Designing a minibinder for Helicobacter thymidylate kinase

We start with a helical minibinder of 63 residues that has no well-defined way of sitting on its target, thymidylate kinase from an unclassified Helicobacter. Every structure and binding outcome here is computed, and none is measured. Each trial modifies the parent, meaning the best design up to that point.

The target sequence: MTYCVLEGIDCVGKSTQIGLLKKALDSKKITFISEPDSSPLGPMIRKEIESNLDHKTMFLLFLASRAALFNELRLQNPKFVISDRSLVSGVAYSDLDLECALELNLFATSGILPTKVVLLEISKDALSIRLKAKKQDGIEAKGLEYLLSVQTRLKSTLGLLEKKGVLVKSIDASKSIDSIHNDIKDFFDL

The starting binder: MNIYKAVLEAIAAIFGFMKKKSEDEEKKKELDRLIDESEELANGNPTKSDYDEIEKKLDKVMK

The predicted pose of the binder on its target:
Amino acid sequence: MTYCVLEGIDCVGKSTQIGLLKKALDSKKITFISEPDSSPLGPMIRKEIESNLDHKTMFLLFLASRAALFNELRLQNPKFVISDRSLVSGVAYSDLDLECALELNLFATSGILPTKVVLLEISKDALSIRLKAKKQDGIEAKGLEYLLSVQTRLKSTLGLLEKKGVLVKSIDASKSIDSIHNDIKDFFDL
Amino acid sequence: MNIYKAVLEAIAAIFGFMKKKSEDEEKKKELDRLIDESEELANGNPTKSDYDEIEKKLDKVMK
């Protein structure tokens, strides 16, 4: 299974890029998934993201969701998967030590790792502008700093995955939509 | 689906992972009991109270 992943914090344009890939690629040859939405537990998790569940409970829910999704993927046995988020997000959003979180997530996927990961990376200034455009109420500094801290954890997690043979590319989310699209296709060999 | 069922299934898997890594026979026995308890609760109709009790045991064994 070729397993390609698009990662990034909110507001980096992941959904736009997934949409472009779906338009450009034959859905009979490419299986598109997203976490948590493609999991049998996805609808439940979406409801709980809006609640005040603690980080440990949310981490455990995502592990169960990931295990259920990967059980279905093994049965389907797709040849080429493009995923919006992965265990990389699961590790990055946790409060756990990165290596501990990675071991638990690898247990959930039965040792399955991405073949390739693209990280859409964004600067503090660019993220601030995008967050203001999304909400007219203004943006709390705590929300901006939290998202940037998650991006740092995404990068560190990908560093651990590179040591395990995962191919990783960071792309500046401030580049044009078409430039990012072409860079992703080139890196995924599409 | 009951949210506590999904979380208890995940905790049972974590106890199983810890058992595989442990060399302590007493800890392995404790983890076996915790796996069985968590799975039995998950297969029933678990409540928040069921989750809270197992979560406390998870915290204890992870330290």

Trial 1. Under Ala6Val, predicted binding to the target is essentially unaffected. The substitution adds a little hydrophobic bulk to the binder's first helix, but neither version settles into a reliable pose, so we have no contacts to compare. We keep the parent.

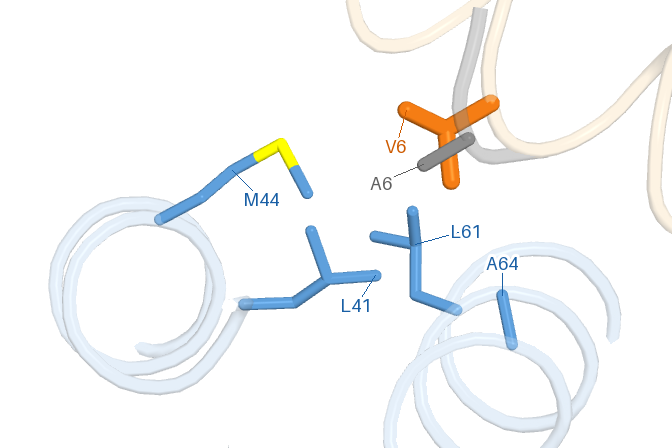
Ala6Val near target Leu41, Met44, Leu61 and Ala64, with the old side chain in gray, the new one in orange and target residues in blue. Each close-up shows one of several predicted models, with close polar atoms joined by dashes; the text follows the consensus of the predictions, so the two can differ.

Trial 2. Once Ala6Glu is made, the modelled interaction is undermined. The pose remains uncertain. A charge may be unwelcome where alanine and valine are tolerated, though no contact confirms that.

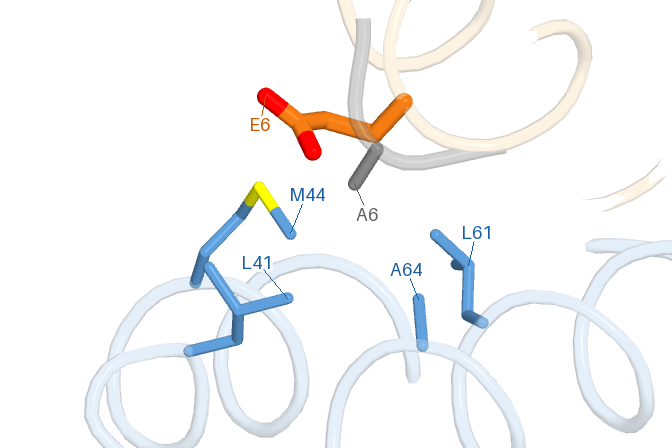
Ala6Glu with target Leu41, Met44, Leu61 and Ala64.

Trial 3. For the binder in complex with the target, Glu55Leu is predicted to reduce affinity. It replaces an acid on the third helix with a hydrophobic side chain. With both poses unsettled, the cause is unclear.

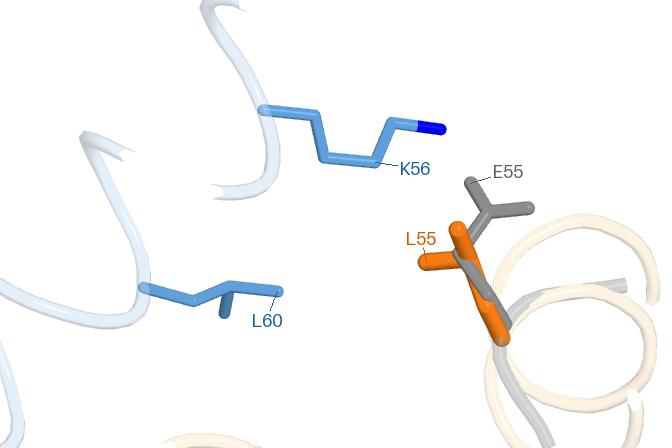
Glu55Leu with target Lys56 and Leu60.

Trial 4. The Asn2Gln/Glu55Leu/Leu58Ile variant may well bind about as tightly as the parent, by prediction. The conservative changes in the opening loop and third helix seem to offset the cost of Leu55, but we cannot say which matters. There is still no dependable pose, and the parent stays.

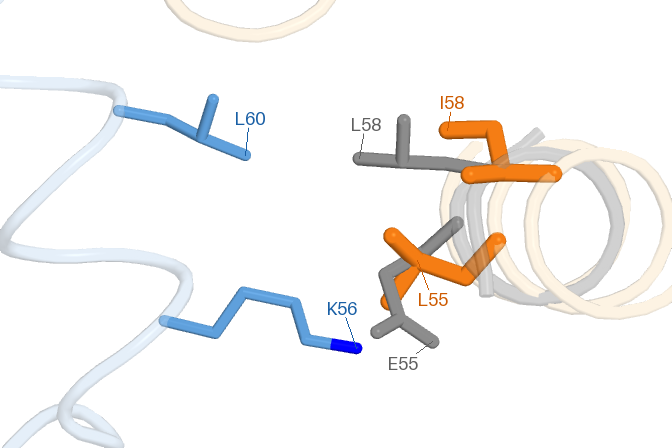
Glu55Leu/Leu58Ile with target Lys56 and Leu60.

Trial 5. Under Met18Leu/Glu55Ser/Met62Leu, predicted binding is better, and a definite pose appears. On the third helix, Ser55 hydrogen-bonds to target Lys56, partly through backbone. Neither Leu18 on the first helix nor Leu62 on the third holds a lasting contact with the target. The small polar serine is a tempting explanation, but these substitutions arrive together and share the credit. We carry all three forward.

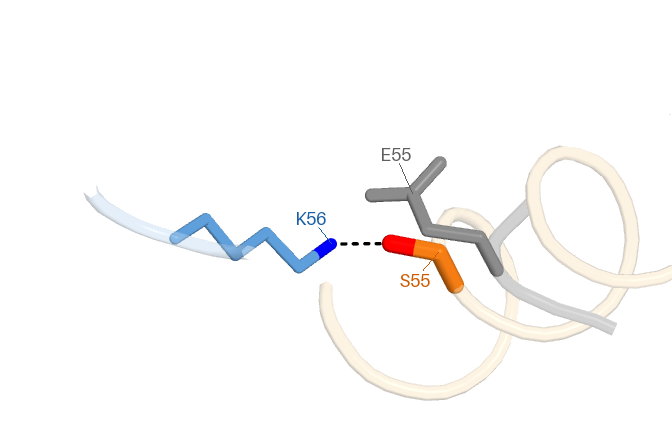
Glu55Ser with target Lys56.

Trial 6. Once Ala13Trp is made, the computed interaction is undermined. In the parent, this first-helix alanine rests against target Phe107, and with tryptophan the pose becomes unreliable. Probably the large ring has no room where a methyl group already reaches the target.

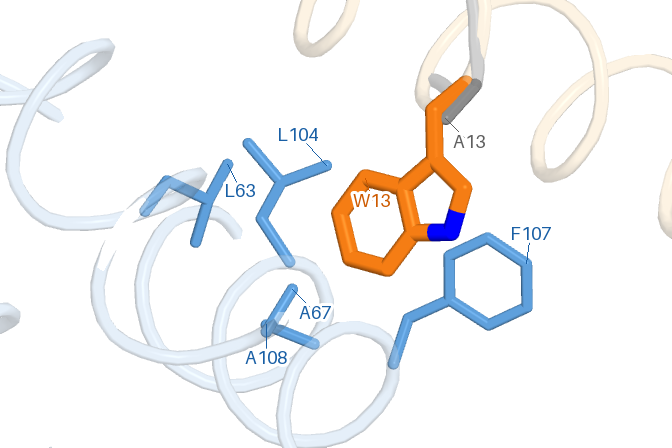
Ala13Trp with target Leu63, Ala67, Leu104, Phe107 and Ala108.

Trial 7. Ile14Val/Ser55Leu/Asp59Glu is predicted to reduce affinity sharply, and the pose is lost. In the parent, Ile14 lies against target Leu104, while Ser55 hydrogen-bonds to target Lys56 and Asp59 forms a salt bridge with it. The variant shortens a hydrophobic contact, removes a hydroxyl and lengthens an acid. Any of these could contribute.

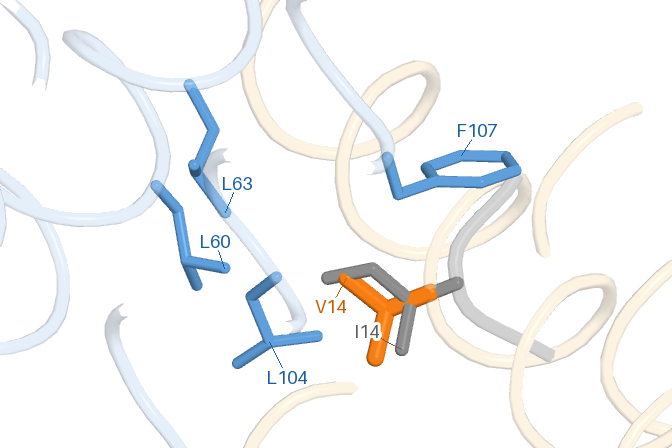
Ile14Val with target Leu60, Leu63, Leu104 and Phe107.

Trial 8. The Lys21Ser/Ser55Asn/Lys56Arg variant is expected to bind less tightly than the parent, and it has no clear pose. Serine cannot reproduce the salt bridge from Lys21, on the first helix, to target Glu103. Asparagine may also misplace the hydrogen bonding at position 55. The binder's own Lys56 only grazes the target's Lys56 in the parent, but we cannot separate the three effects.

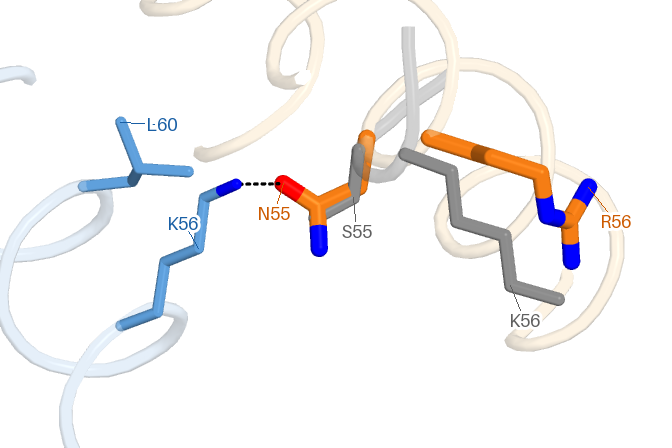
Binder substitutions Ser55Asn/Lys56Arg with target Lys56 and Leu60.

Trial 9. Under Val7Leu/Tyr51Phe/Asp59Ile, modelled binding is far worse, with no settled pose. The parent's Val7 nestles against target Leu60 and Leu61, where leucine may be too large. Tyr51, on the third helix, hydrogen-bonds to target Thr57 and leans on Thr57 and Leu60; phenylalanine keeps the ring but lacks the hydroxyl. Isoleucine at 59 cannot form the salt bridge to target Lys56. Again, no single cause is isolated.

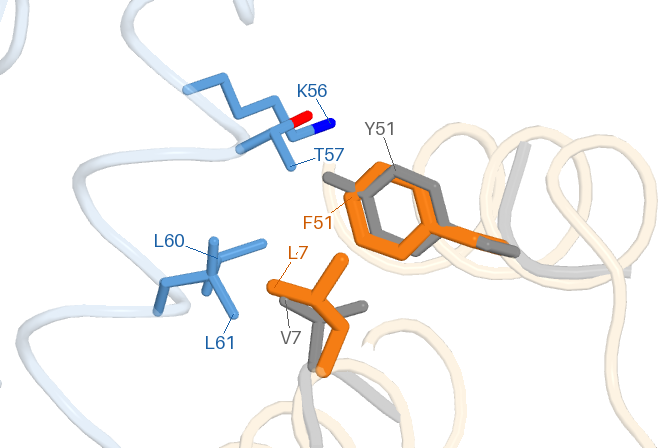
Val7Leu/Tyr51Phe laid onto the parent's pose, with target Lys56, Thr57, Leu60 and Leu61.

Trial 10. Once Ala10Ser is made, the predicted interaction is undermined. Ala10, on the first helix, only brushes target Leu60 and Ala64, and the serine variant has no trustworthy pose. It likely brings a hydroxyl into nonpolar surroundings without adding any hydrophobic surface in return.

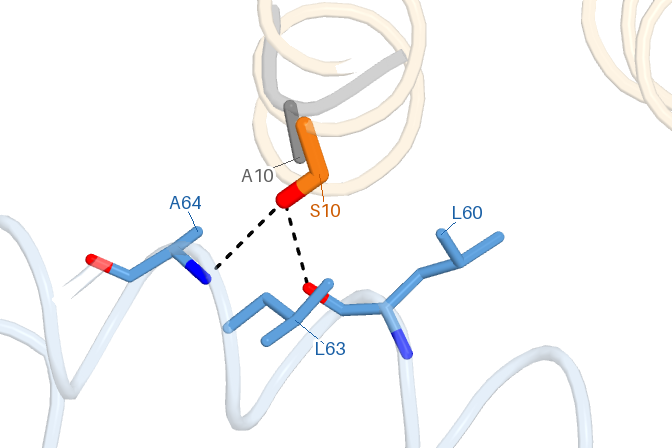
Ala10Ser with target Leu60, Leu63 and Ala64.

Trial 11. For the complex, Ala10Thr is predicted to enhance affinity greatly. Where alanine makes glancing contact, threonine fits against target Leu60 and Leu63, and further along the helix Phe17 gains contact with target Leu104. Serine and threonine both carry a hydroxyl, so the difference is probably threonine's extra methyl group, which fills space beside the leucines. This becomes the parent.

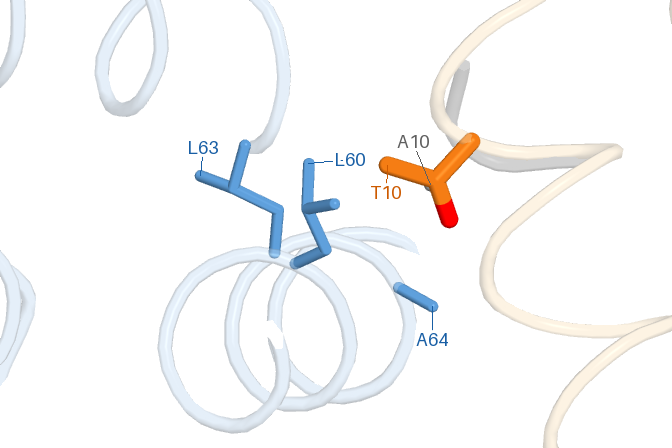
Ala10Thr with target Leu60, Leu63 and Ala64.

Trial 12. The Ala6Gln/Ser55Arg/Leu62Arg variant is expected to bind far less tightly than the parent, and its pose is uncertain. In the parent, Ala6 lightly touches target Met44 and Leu61, and Leu62 now skims target Leu96, Cys100 and Leu104. Both mostly nonpolar patches would receive long polar side chains. Arg55 would also put a positive charge beside target Lys56, in place of the hydrogen-bonding serine. Each is a plausible cost.

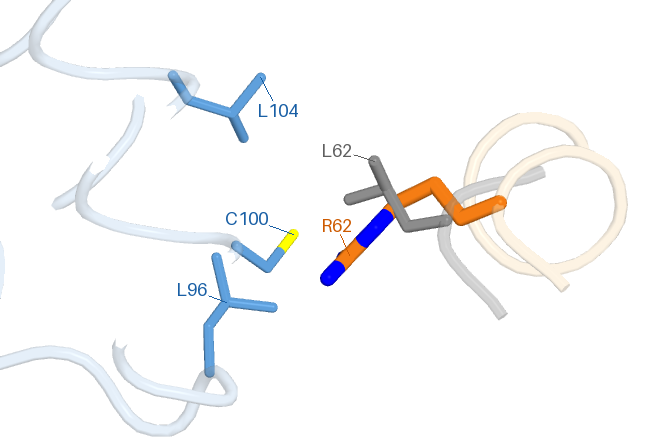
Leu62Arg laid onto the parent's pose, with target Leu96, Cys100 and Leu104.

Trial 13. Under Asp24Ser, computed binding is about the same. This loop position makes no persistent contact with the target as either residue, which presumably explains why losing the charge matters so little. We keep Asp24.

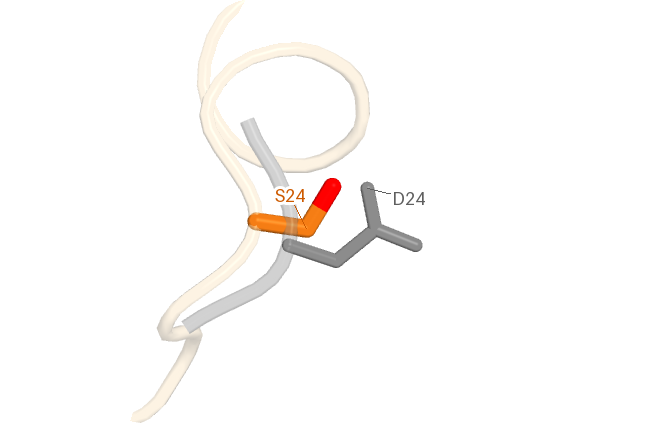
Asp24Ser, with no target residue close enough to be drawn.

Trial 14. Once Tyr51Leu is made, the predicted interaction is severely undermined, and the pose no longer holds. Leucine offers neither the hydroxyl that bonds to target Thr57 nor the flat ring that covers Thr57 and Leu60. This single substitution shows that the tyrosine matters to the prediction, though not how ring and hydroxyl divide the work.

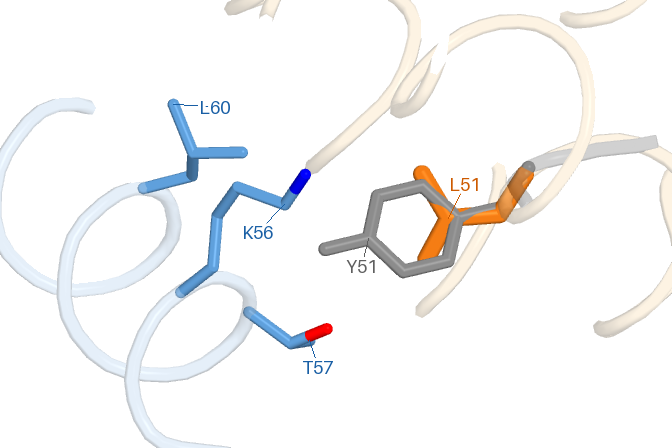
Tyr51Leu with target Lys56, Thr57 and Leu60.

Trial 15. Asp59Glu is predicted to reduce affinity substantially. Glutamate keeps the salt bridge to target Lys56 and even adds packing against it, but the backbone hydrogen bond between Ser55 and that lysine disappears. The extra methylene probably shifts an arrangement that serine and aspartate share. So preserving a charge does not guarantee preserving the geometry around it.

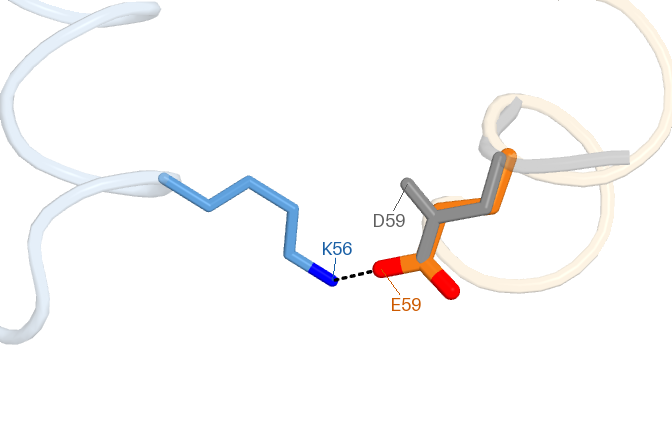
Asp59Glu with target Lys56.

Trial 16. Taken alone, Phe17Ala is expected to leave the binder holding the target far less tightly than the parent does. From the first helix, phenylalanine spans target Glu103, Leu104 and Phe107, whereas alanine reaches only Phe107. The loss of that broad buried surface is the likely cause.

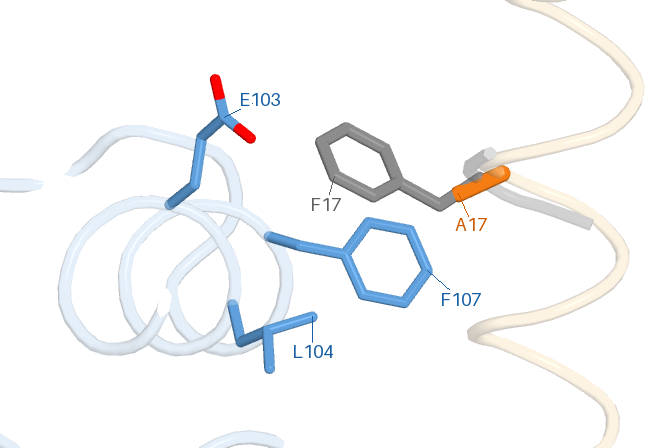
Phe17Ala with target Glu103, Leu104 and Phe107.

Trial 17. Under Ala6Val, predicted binding is better. Alanine's light touch on target Met44 and Leu61 becomes real packing with valine. The same substitution makes no clear difference in trial 1, which suggests that a little extra hydrophobic bulk helps only once the rest of the binder holds the helix in place. We keep it.

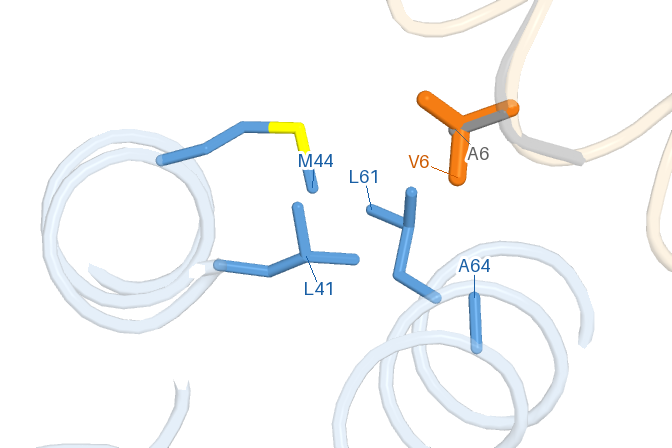
Ala6Val with target Leu41, Met44, Leu61 and Ala64.

The best design overall carries Ala6Val/Ala10Thr/Met18Leu/Glu55Ser/Met62Leu. It has a well-defined modelled interface and is predicted to bind far better than the start.

Its sequence: MNIYKVVLETIAAIFGFLKKKSEDEEKKKELDRLIDESEELANGNPTKSDYDEISKKLDKVLK

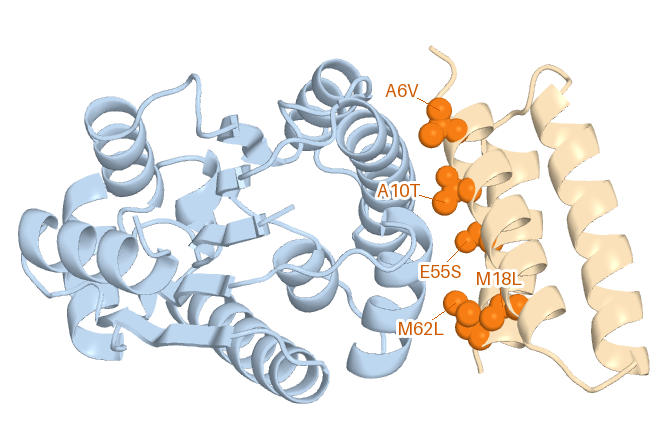
The whole final complex, with the target in pale blue, the binder in pale orange and side chains that differ from the start as orange spheres.

What does this target want? The predictions favor a closely fitted, largely hydrophobic face along the binder's first helix. At one end, Met1 and Ile3 meet target Met44, with Ile3 also reaching Glu48. Positions 6 and 10 favor compact branched side chains: valine against target Met44 and Leu61, and threonine against Leu60 and Leu63. Val7 and Ile11 add to the cover over target Leu60, and Ile14 meets Leu104. Beside target Phe107, the preference is for a small residue at 13 and a large aromatic one at 17.

Around that face, the predictions favor precisely placed polar groups. Tyr51 supplies a ring and a hydrogen bond at target Thr57, and the short side chains of Ser55 and Asp59 engage target Lys56. Lys21 pairs with target Glu103, although it, like Val7, Ile14 and Ser55, is never varied alone in a docked parent.

They disfavor a charge at 6, serine at 10, tryptophan at 13, trimming Phe17, an aliphatic replacement for Tyr51 and lengthening Asp59. The favored move is to fill small hydrophobic gaps modestly while leaving the polar geometry intact.